# A helical minibinder on a bacterial signalling protein

The surface covered by this binder belongs to a putative signal transducing protein from bacteria. It combines phenylalanines and methionines on helices, a polar loop on one side, and a glutamate-rich rim running into the C-terminal tail on the other. The binder, an 82-residue minibinder, lay across it with two helices.

Target sequence: MEKNWIKIFETGDFFRAEMIRQALAEHEIDAVIINKQDSIVHMGPVELFTHENEAAAAQQVIEEMTEEI

Starting binder sequence: SERERIIRKIARYERYIANAIAQIKKIEATIRRLRRLARSNGPRAAYYNRRVRRQERYLRIARRILAELQRELAALQRRLAQ

The predicted pose of the binder on its target:
């Protein structure tokens, strides 16, 4: 199950990653955040992972969220 | 120290909250623009109103996350004060 998780997004902004995670959840796509800013070294990005077979759908949701008018 | 770790986490959460507030303002501005377009473009009003409903969904998500971040910040501030 976890063996097929791949990184689909990263950001310096936890709010952005969590917004995407919750939007993906509304589309029934599971996502996991690893916040490296909350690590022992206090450095790194906030990373978002999905199952490999949902990555294309997840990317489409992300693109929809950032679509400008 | 534990105290220093809490102070750094507070600063990090303050940044997250600032980013959330900025994004909420951006979404609110987008909704206002879409509503103006719906009023001025009768044949395409349904399209613009559908876009408003999508943005309102994202606004709800953003506000929920902001509230969670604010609660976490308040808890950190209480720990530091003890």
């Amino acid at each position: 199950m976890e063996k097929n998780w791949i990184k689909i997004f990263e950001t310096g902004d936890f709010f952005r990653a969590e917004m995407i995670r919750q939007a993906l959840a509304e589309h029934e796509i599971d996502a996991v955040i690893i916040n490296k800013q909350d690590s022992i070294v206090h450095m790194g990005p906030v990373e978002l992972f999905t199952h490999e077979n949902e990555a294309a759908a997840a990317q489409q949701v992300i693109e929809e969220m950032t679509e400008e008018i | 120290s534990e105290r220093e770790r809490i102070i750094r986490k507070i600063a990090r959460y303050e940044r997250y909250i600032a980013n959330a507030i900025a994004q909420i303002k951006k979404i609110e501005a987008t909704i206002r623009r879409l509503r103006r377009l719906a009023r001025s473009n009768g044949p395409r009003a349904a399209y613009y109103n559908r876009r408003v409903r999508r943005q309102e969904r994202y606004l709800r998500i953003a506000r929920r996350i902001l509230a969670e971040l604010q609660r976490e910040l308040a808890a950190l501030q209480r720990r530091l004060a003890q």

Every structure and binding outcome described here came from computation, not from experiment.

At the start, binder helix 1 ran from the target's Q37–H42 loop past F14 and F15 to the tail. Helix 2 returned along the acidic rim and over target M19 and Q22. Each mutant was made from the best design so far.

## The target's tail and central helix

Relative to the starting design, L34Y, R51Q and R54K greatly weakened the predicted association. Binder L34 had rested against target I69, whereas the tyrosine found no steady partner. Position 51 only grazed the tail with either side chain. K54 traded the arginine's salt bridge to target E67 for bridges to target E64 and E68, and binder Y58 lost its hydrogen bond to E64. The hold on the tail may have suffered, but no single change could be blamed, and all were dropped.

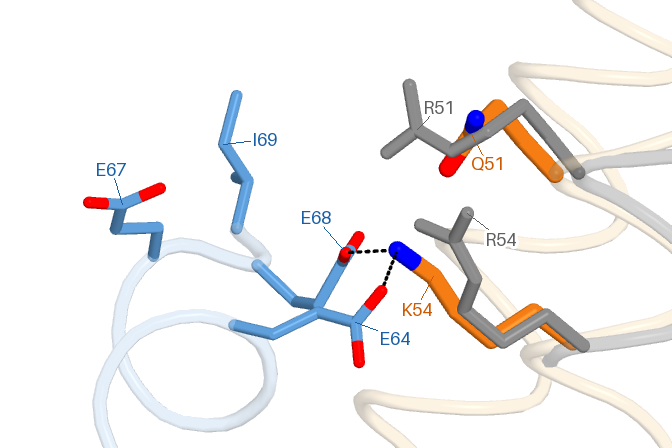
R54K and R51Q near target E64, E67, E68 and I69, with old side chains gray, new ones orange and target residues blue. These views use one predicted model apiece and draw its polar contacts as dashes; the text goes by what most predictions agree on, which may be fewer bonds.

The pair E28I and A62G was expected to strengthen the complex, and became the best design so far. Binder position 28 had no steady target contact before or after. A62 had sat against target F15 and M19, which glycine only brushed. Meanwhile binder I24 reached F15, and binder Y47 and R51 gained hydrogen bonds to the tail, although N19 and Y58 lost theirs to the target. Removing a methyl group may have let the helices settle differently, but a contribution from I28 could not be excluded.

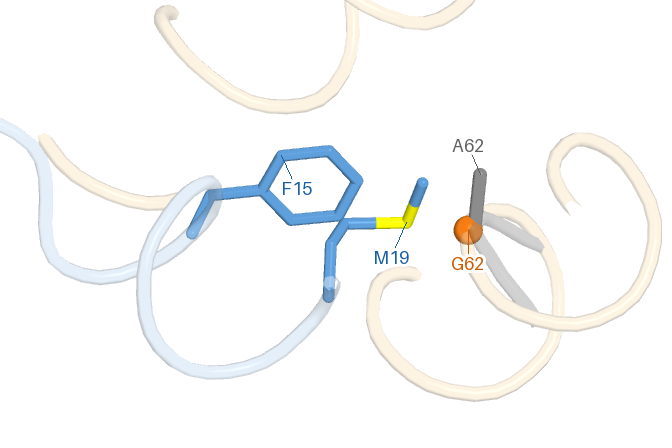
A62G beside target F15 and M19.

Against the best design so far, R33K, Y58E and I61T likely lost heavily on binding and were discarded. The mutant could not be placed reliably on the target, so its contacts were unknown. Previously, binder R33 had touched target I69, Y58 had covered A23 and M65, and I61 had lain among M19, Q22, A23 and E26. A carboxylate and a small polar side chain plausibly suited this greasy patch with acidic edges poorly.

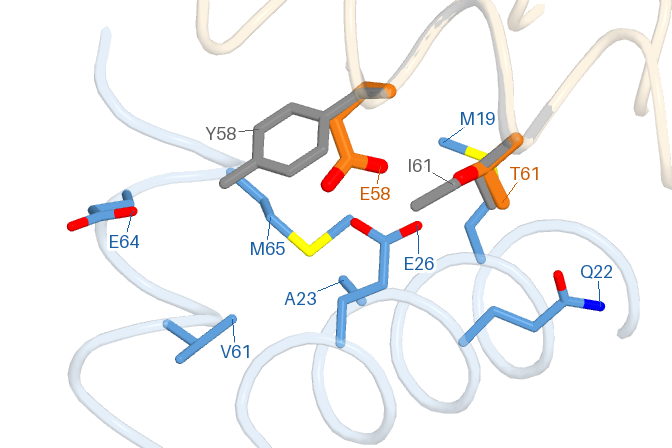
Y58E and I61T laid onto the earlier pose, with target M19, Q22, A23, E26, V61, E64 and M65.

Once I65V was in the sequence, predicted affinity was higher, and the change was kept. Valine met the same target residues as isoleucine: F15, E18, M19 and Q22. Binder N19 and Y58 regained their hydrogen bonds, and binder E68 formed one to target Q22, while R57 lost its packing against target E26. Being one carbon smaller, valine probably filled the site while letting neighbouring polar groups line up.

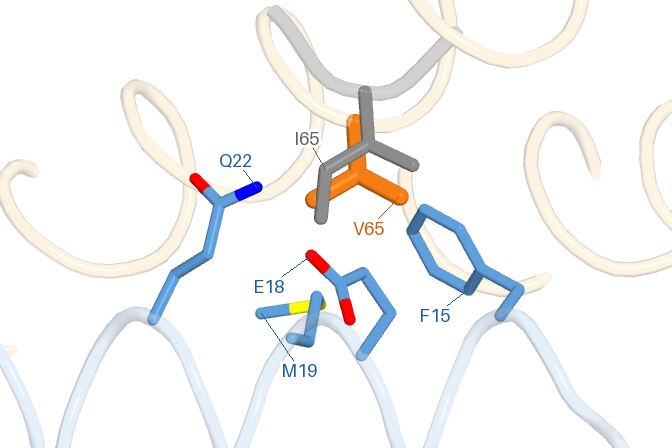
I65V among target F15, E18, M19 and Q22.

Relative to that design, the reversions G62A and V65I weakened the modelled association. Alanine again pressed on target F15 and M19, and isoleucine kept valine's partners. However, binder I24 left F15, R60 lost its salt bridge to target E26, and binder E68 lost its bond to Q22. Extra bulk at the centre seemed to cost contacts around it, so G62 and V65 stayed.

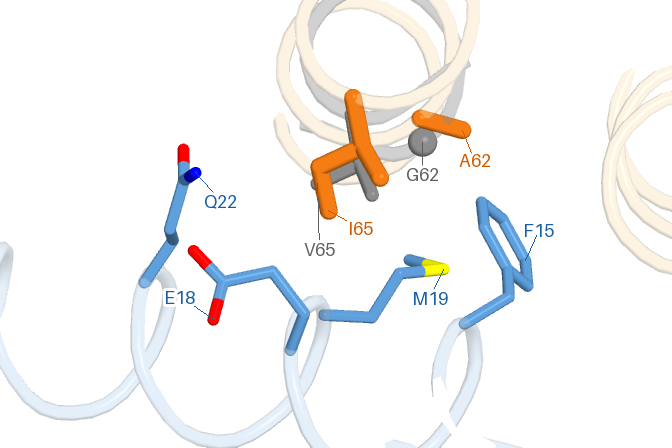
V65I and G62A with target F15, E18, M19 and Q22.

Together, R57V and G62Q were expected to weaken the complex severely and were not kept. No dependable bound arrangement emerged. Valine could not replace the salt bridge from binder R57 to target E26, and glutamine probably needed more room than glycine had beside target F15 and M19. This mutant alone could not separate the two effects.

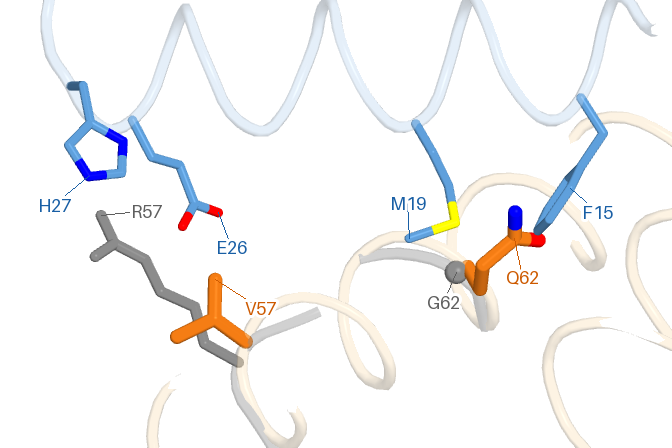
G62Q and R57V laid onto the earlier pose, with target F15, M19, E26 and H27.

## The polar loop, the phenylalanines and the rim

Against the best design so far, R12H likely tied on binding and was not adopted. Binder R12 had leaned on target Q37 and formed a salt bridge with D38, whereas the shorter histidine scarcely reached either. The bridge apparently contributed little, as is common where water competes for charged groups.

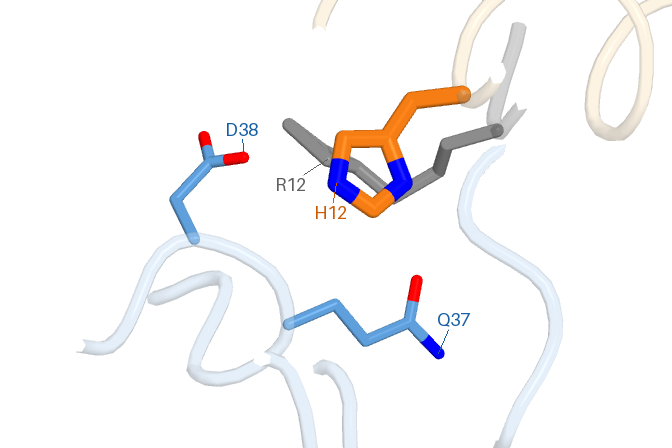
R12H beside target Q37 and D38.

With R33W, R54K and L66N in the sequence, computed affinity was far lower, and the mutant was set aside without a trustworthy docked structure. Binder R33 had contacted target I69, R54 had engaged E64 and E67, and L66 had only skimmed F15. Asparagine favors helices less than leucine does, so the binder's own fold may have suffered. R54K had now appeared in two poor mutants, though never alone.

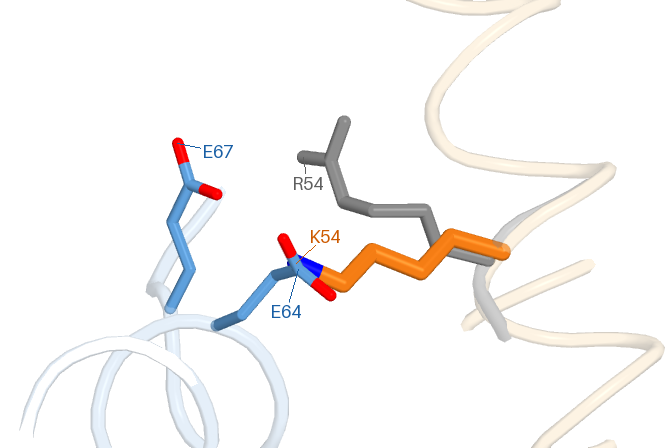
R54K laid onto the earlier pose, with target E64 and E67.

Compared with the best design so far, V65A greatly weakened the predicted association, so valine remained. Alanine kept target F15 but lost E18, M19 and Q22, and binder R8, R12 and N19 also lost packing contacts. The single changes at position 65 suggested a narrow size preference: isoleucine was somewhat too large, and alanine much too small to span the site.

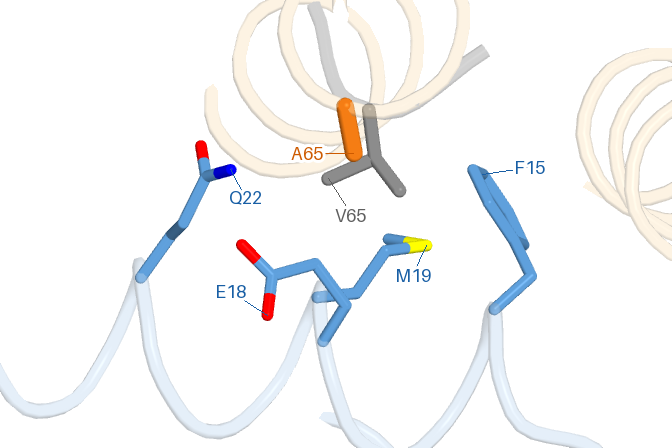
V65A among target F15, E18, M19 and Q22.

R12Y was expected to leave the complex about as stable as before, and was not carried forward. Tyrosine gave up the salt bridge to target D38, but lay against Q37 and H42 and hydrogen-bonded to the Q37 backbone. With arginine, histidine and tyrosine faring alike, binder position 12 appeared tolerant of quite different chemistry.

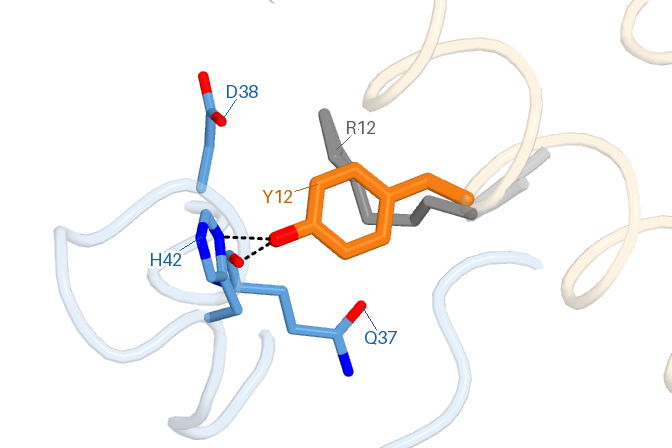
R12Y with target Q37, D38 and H42.

Against the best design so far, Y16F likely lost on binding, and tyrosine was retained. The ring still met target F14, but without the hydroxyl the hydrogen bonds to target N35 and Q37 disappeared. Binder R8, N19 and L69 also lost contacts. Because only the hydroxyl was removed, this comparison suggested that it helped anchor helix 1 beside the loop.

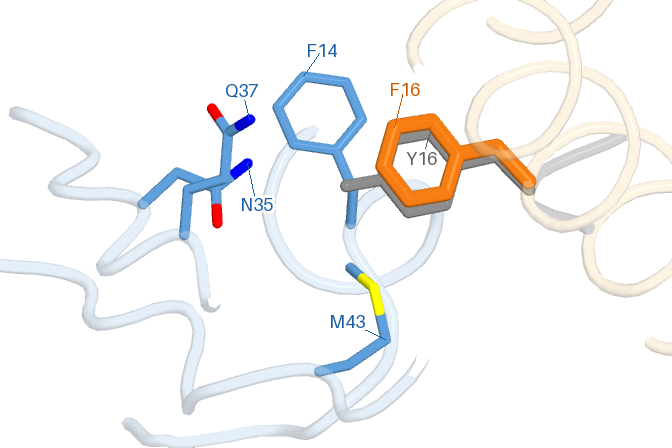
Y16F with target F14, N35, Q37 and M43.

Once R57A and E68Q were introduced, predicted affinity was essentially unchanged, and neither was kept. Alanine lost the salt bridge to target E26, and binder R54 lost its bridge to E67. Binder Q68 preserved the hydrogen bond to target Q22 while removing a negative charge near target E18. Either these effects offset each other or none mattered much. The tolerated loss of R57 also pointed to G62Q as the likelier problem in the earlier pairing with R57V.

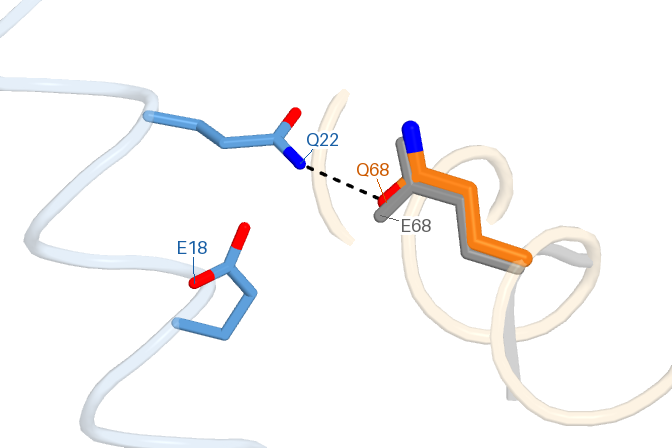
Binder E68Q beside target E18 and Q22.

Relative to the best design so far, Y16L and G62Y sharply weakened the computed association and were rejected. No convincing placement on the target was found. Leucine lacked both the ring that had met target F14 and the hydroxyl that had bonded to N35 and Q37. Tyrosine at binder position 62, like glutamine before it, probably crowded target F15 and M19.

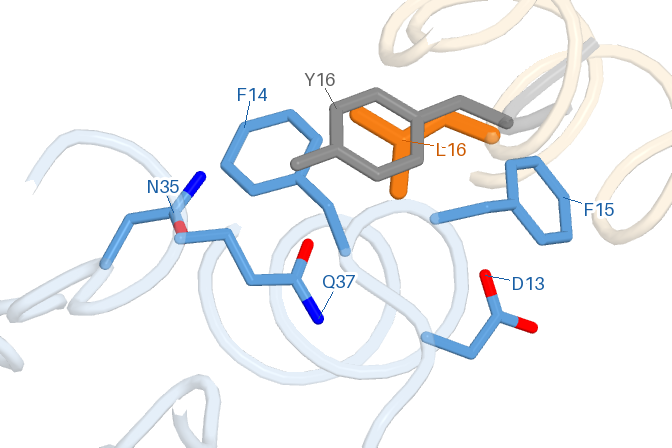
Y16L laid onto the earlier pose, with target D13, F14, F15, N35 and Q37.

## Around the methionines and the edges of the interface

The combination of R54H, R57Q and L69Q was expected to weaken the complex and was dropped. H54 hydrogen-bonded to target E64 but lost the salt bridge to E67, while Q57 reduced the E26 bridge to a hydrogen bond. Binder L69 had nestled against target F14 and F15, which glutamine hardly touched. Contacts along the loop shifted too, with binder R15 gaining target H42 and Y16 losing its bond to Q37. Reduced charge pairing and lost hydrophobic cover were both plausible causes.

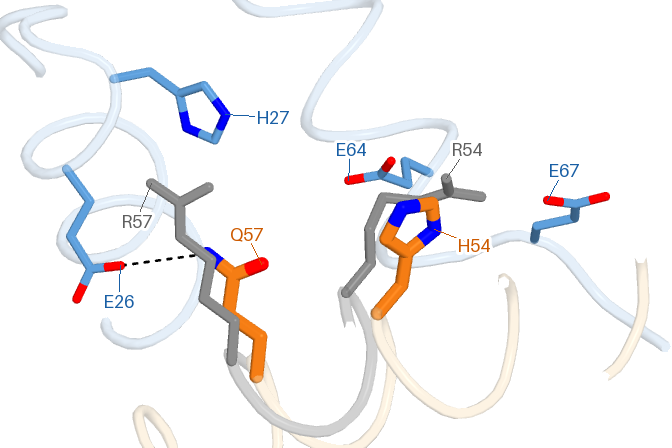
R54H and R57Q with target E26, H27, E64 and E67.

Against the best design so far, R12Q, Q55N and Y58I likely won on binding, and all three were carried forward. Binder residue 12 moved from target Q37 and D38 to S39, and residue 55 gave up its faint contact with E64 and M65. I58 stayed against target M65 without the tyrosine's hydrogen bond to E64. Binder R54 now bonded to the backbone of target E64 and E67, and Q23 to target D13, although R8, N19 and R33 lost some packing. A compact hydrophobic residue at 58 may have helped R54 approach the tail, but no mutant isolated that change.

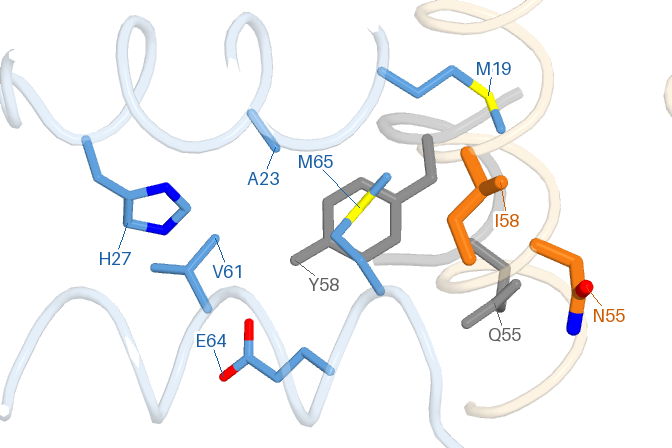
Y58I and Q55N with target M19, A23, H27, V61, E64 and M65.

With R15D and I61L added, modelled affinity was lower, so both were discarded. Binder R15 had both lain against target H42 and hydrogen-bonded to it, and the short aspartate kept only the bond. Leucine at 61 retained target A23 but exchanged M19 and E26 for Q22 and M65. Since leucine and isoleucine are the same size, branching may have mattered, as may the extra negative charge facing an acidic target.

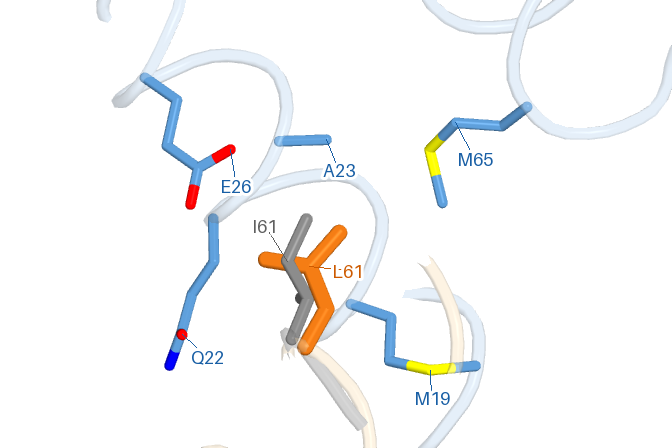
I61L among target M19, Q22, A23, E26 and M65.

Relative to the best design so far, R33E, R60K and I61M weakened the predicted association drastically and were not kept. The bound position was too uncertain to read contacts from. Beforehand, binder R33 had only grazed target I69, R60 had paired with E26, and I61 had fitted against M19, A23 and E26. Flexible methionine may have filled that site less well. Every mutant replacing I61 had fared worse, though each carried other changes.

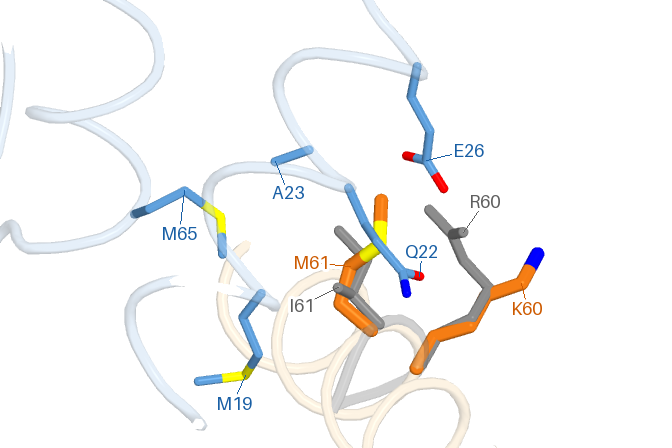
I61M and R60K laid onto the earlier pose, with target M19, Q22, A23, E26 and M65.

A22R and R79E were expected to leave the strength of the complex about the same, and were not adopted. Neither binder position had a lasting target contact before or after, which probably explained why their charges made little difference.

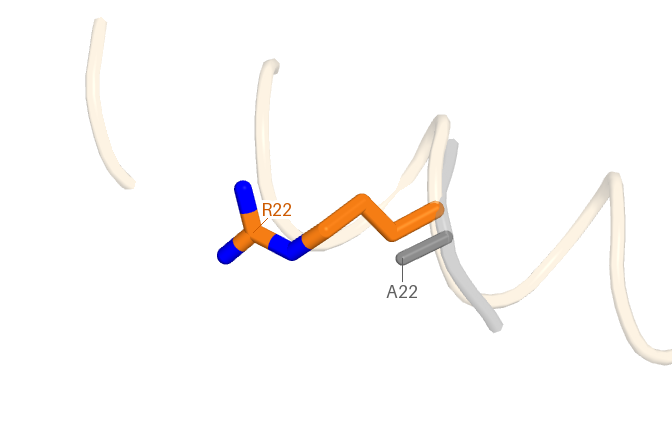
A22R on the binder, with no target residue close enough to draw.

## The whole interface

The best design overall carried R12Q, E28I, Q55N, Y58I, A62G and I65V. It was predicted to bind far better than the start, with a confidently modelled interface.

Final binder sequence: SERERIIRKIAQYERYIANAIAQIKKIIATIRRLRRLARSNGPRAAYYNRRVRRNERILRIGRRVLAELQRELAALQRRLAQ

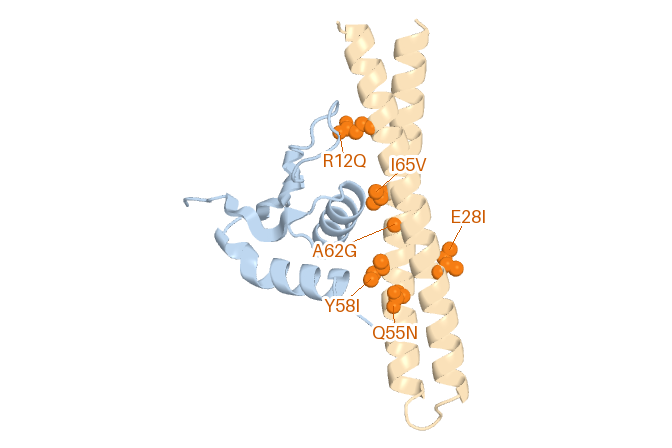
The final complex, with the target pale blue, the binder pale orange and side chains that differ from the start as orange spheres.

The predictions favored a closely fitted hydrophobic centre over target F15, M19, A23 and M65. The clearest evidence was for valine at binder position 65 and, beside that centre, tyrosine at 16, with its ring on target F14 and its hydroxyl bonded to N35 and Q37. Combined changes gave less direct support to glycine at 62, isoleucine at 58 and 61, and leucine at 69. Around these, the favored design set binder arginines 51, 54, 60 and 64 against the acidic rim and tail, while positions 12, 22, 57 and 79 appeared more forgiving.

The predictions argued against bulk at binder position 62, enlarging or shrinking V65, and removing the Y16 hydroxyl. More tentatively, they disfavored polar side chains at 58, 61 and 69, and any of the tested replacements for R54 or I61.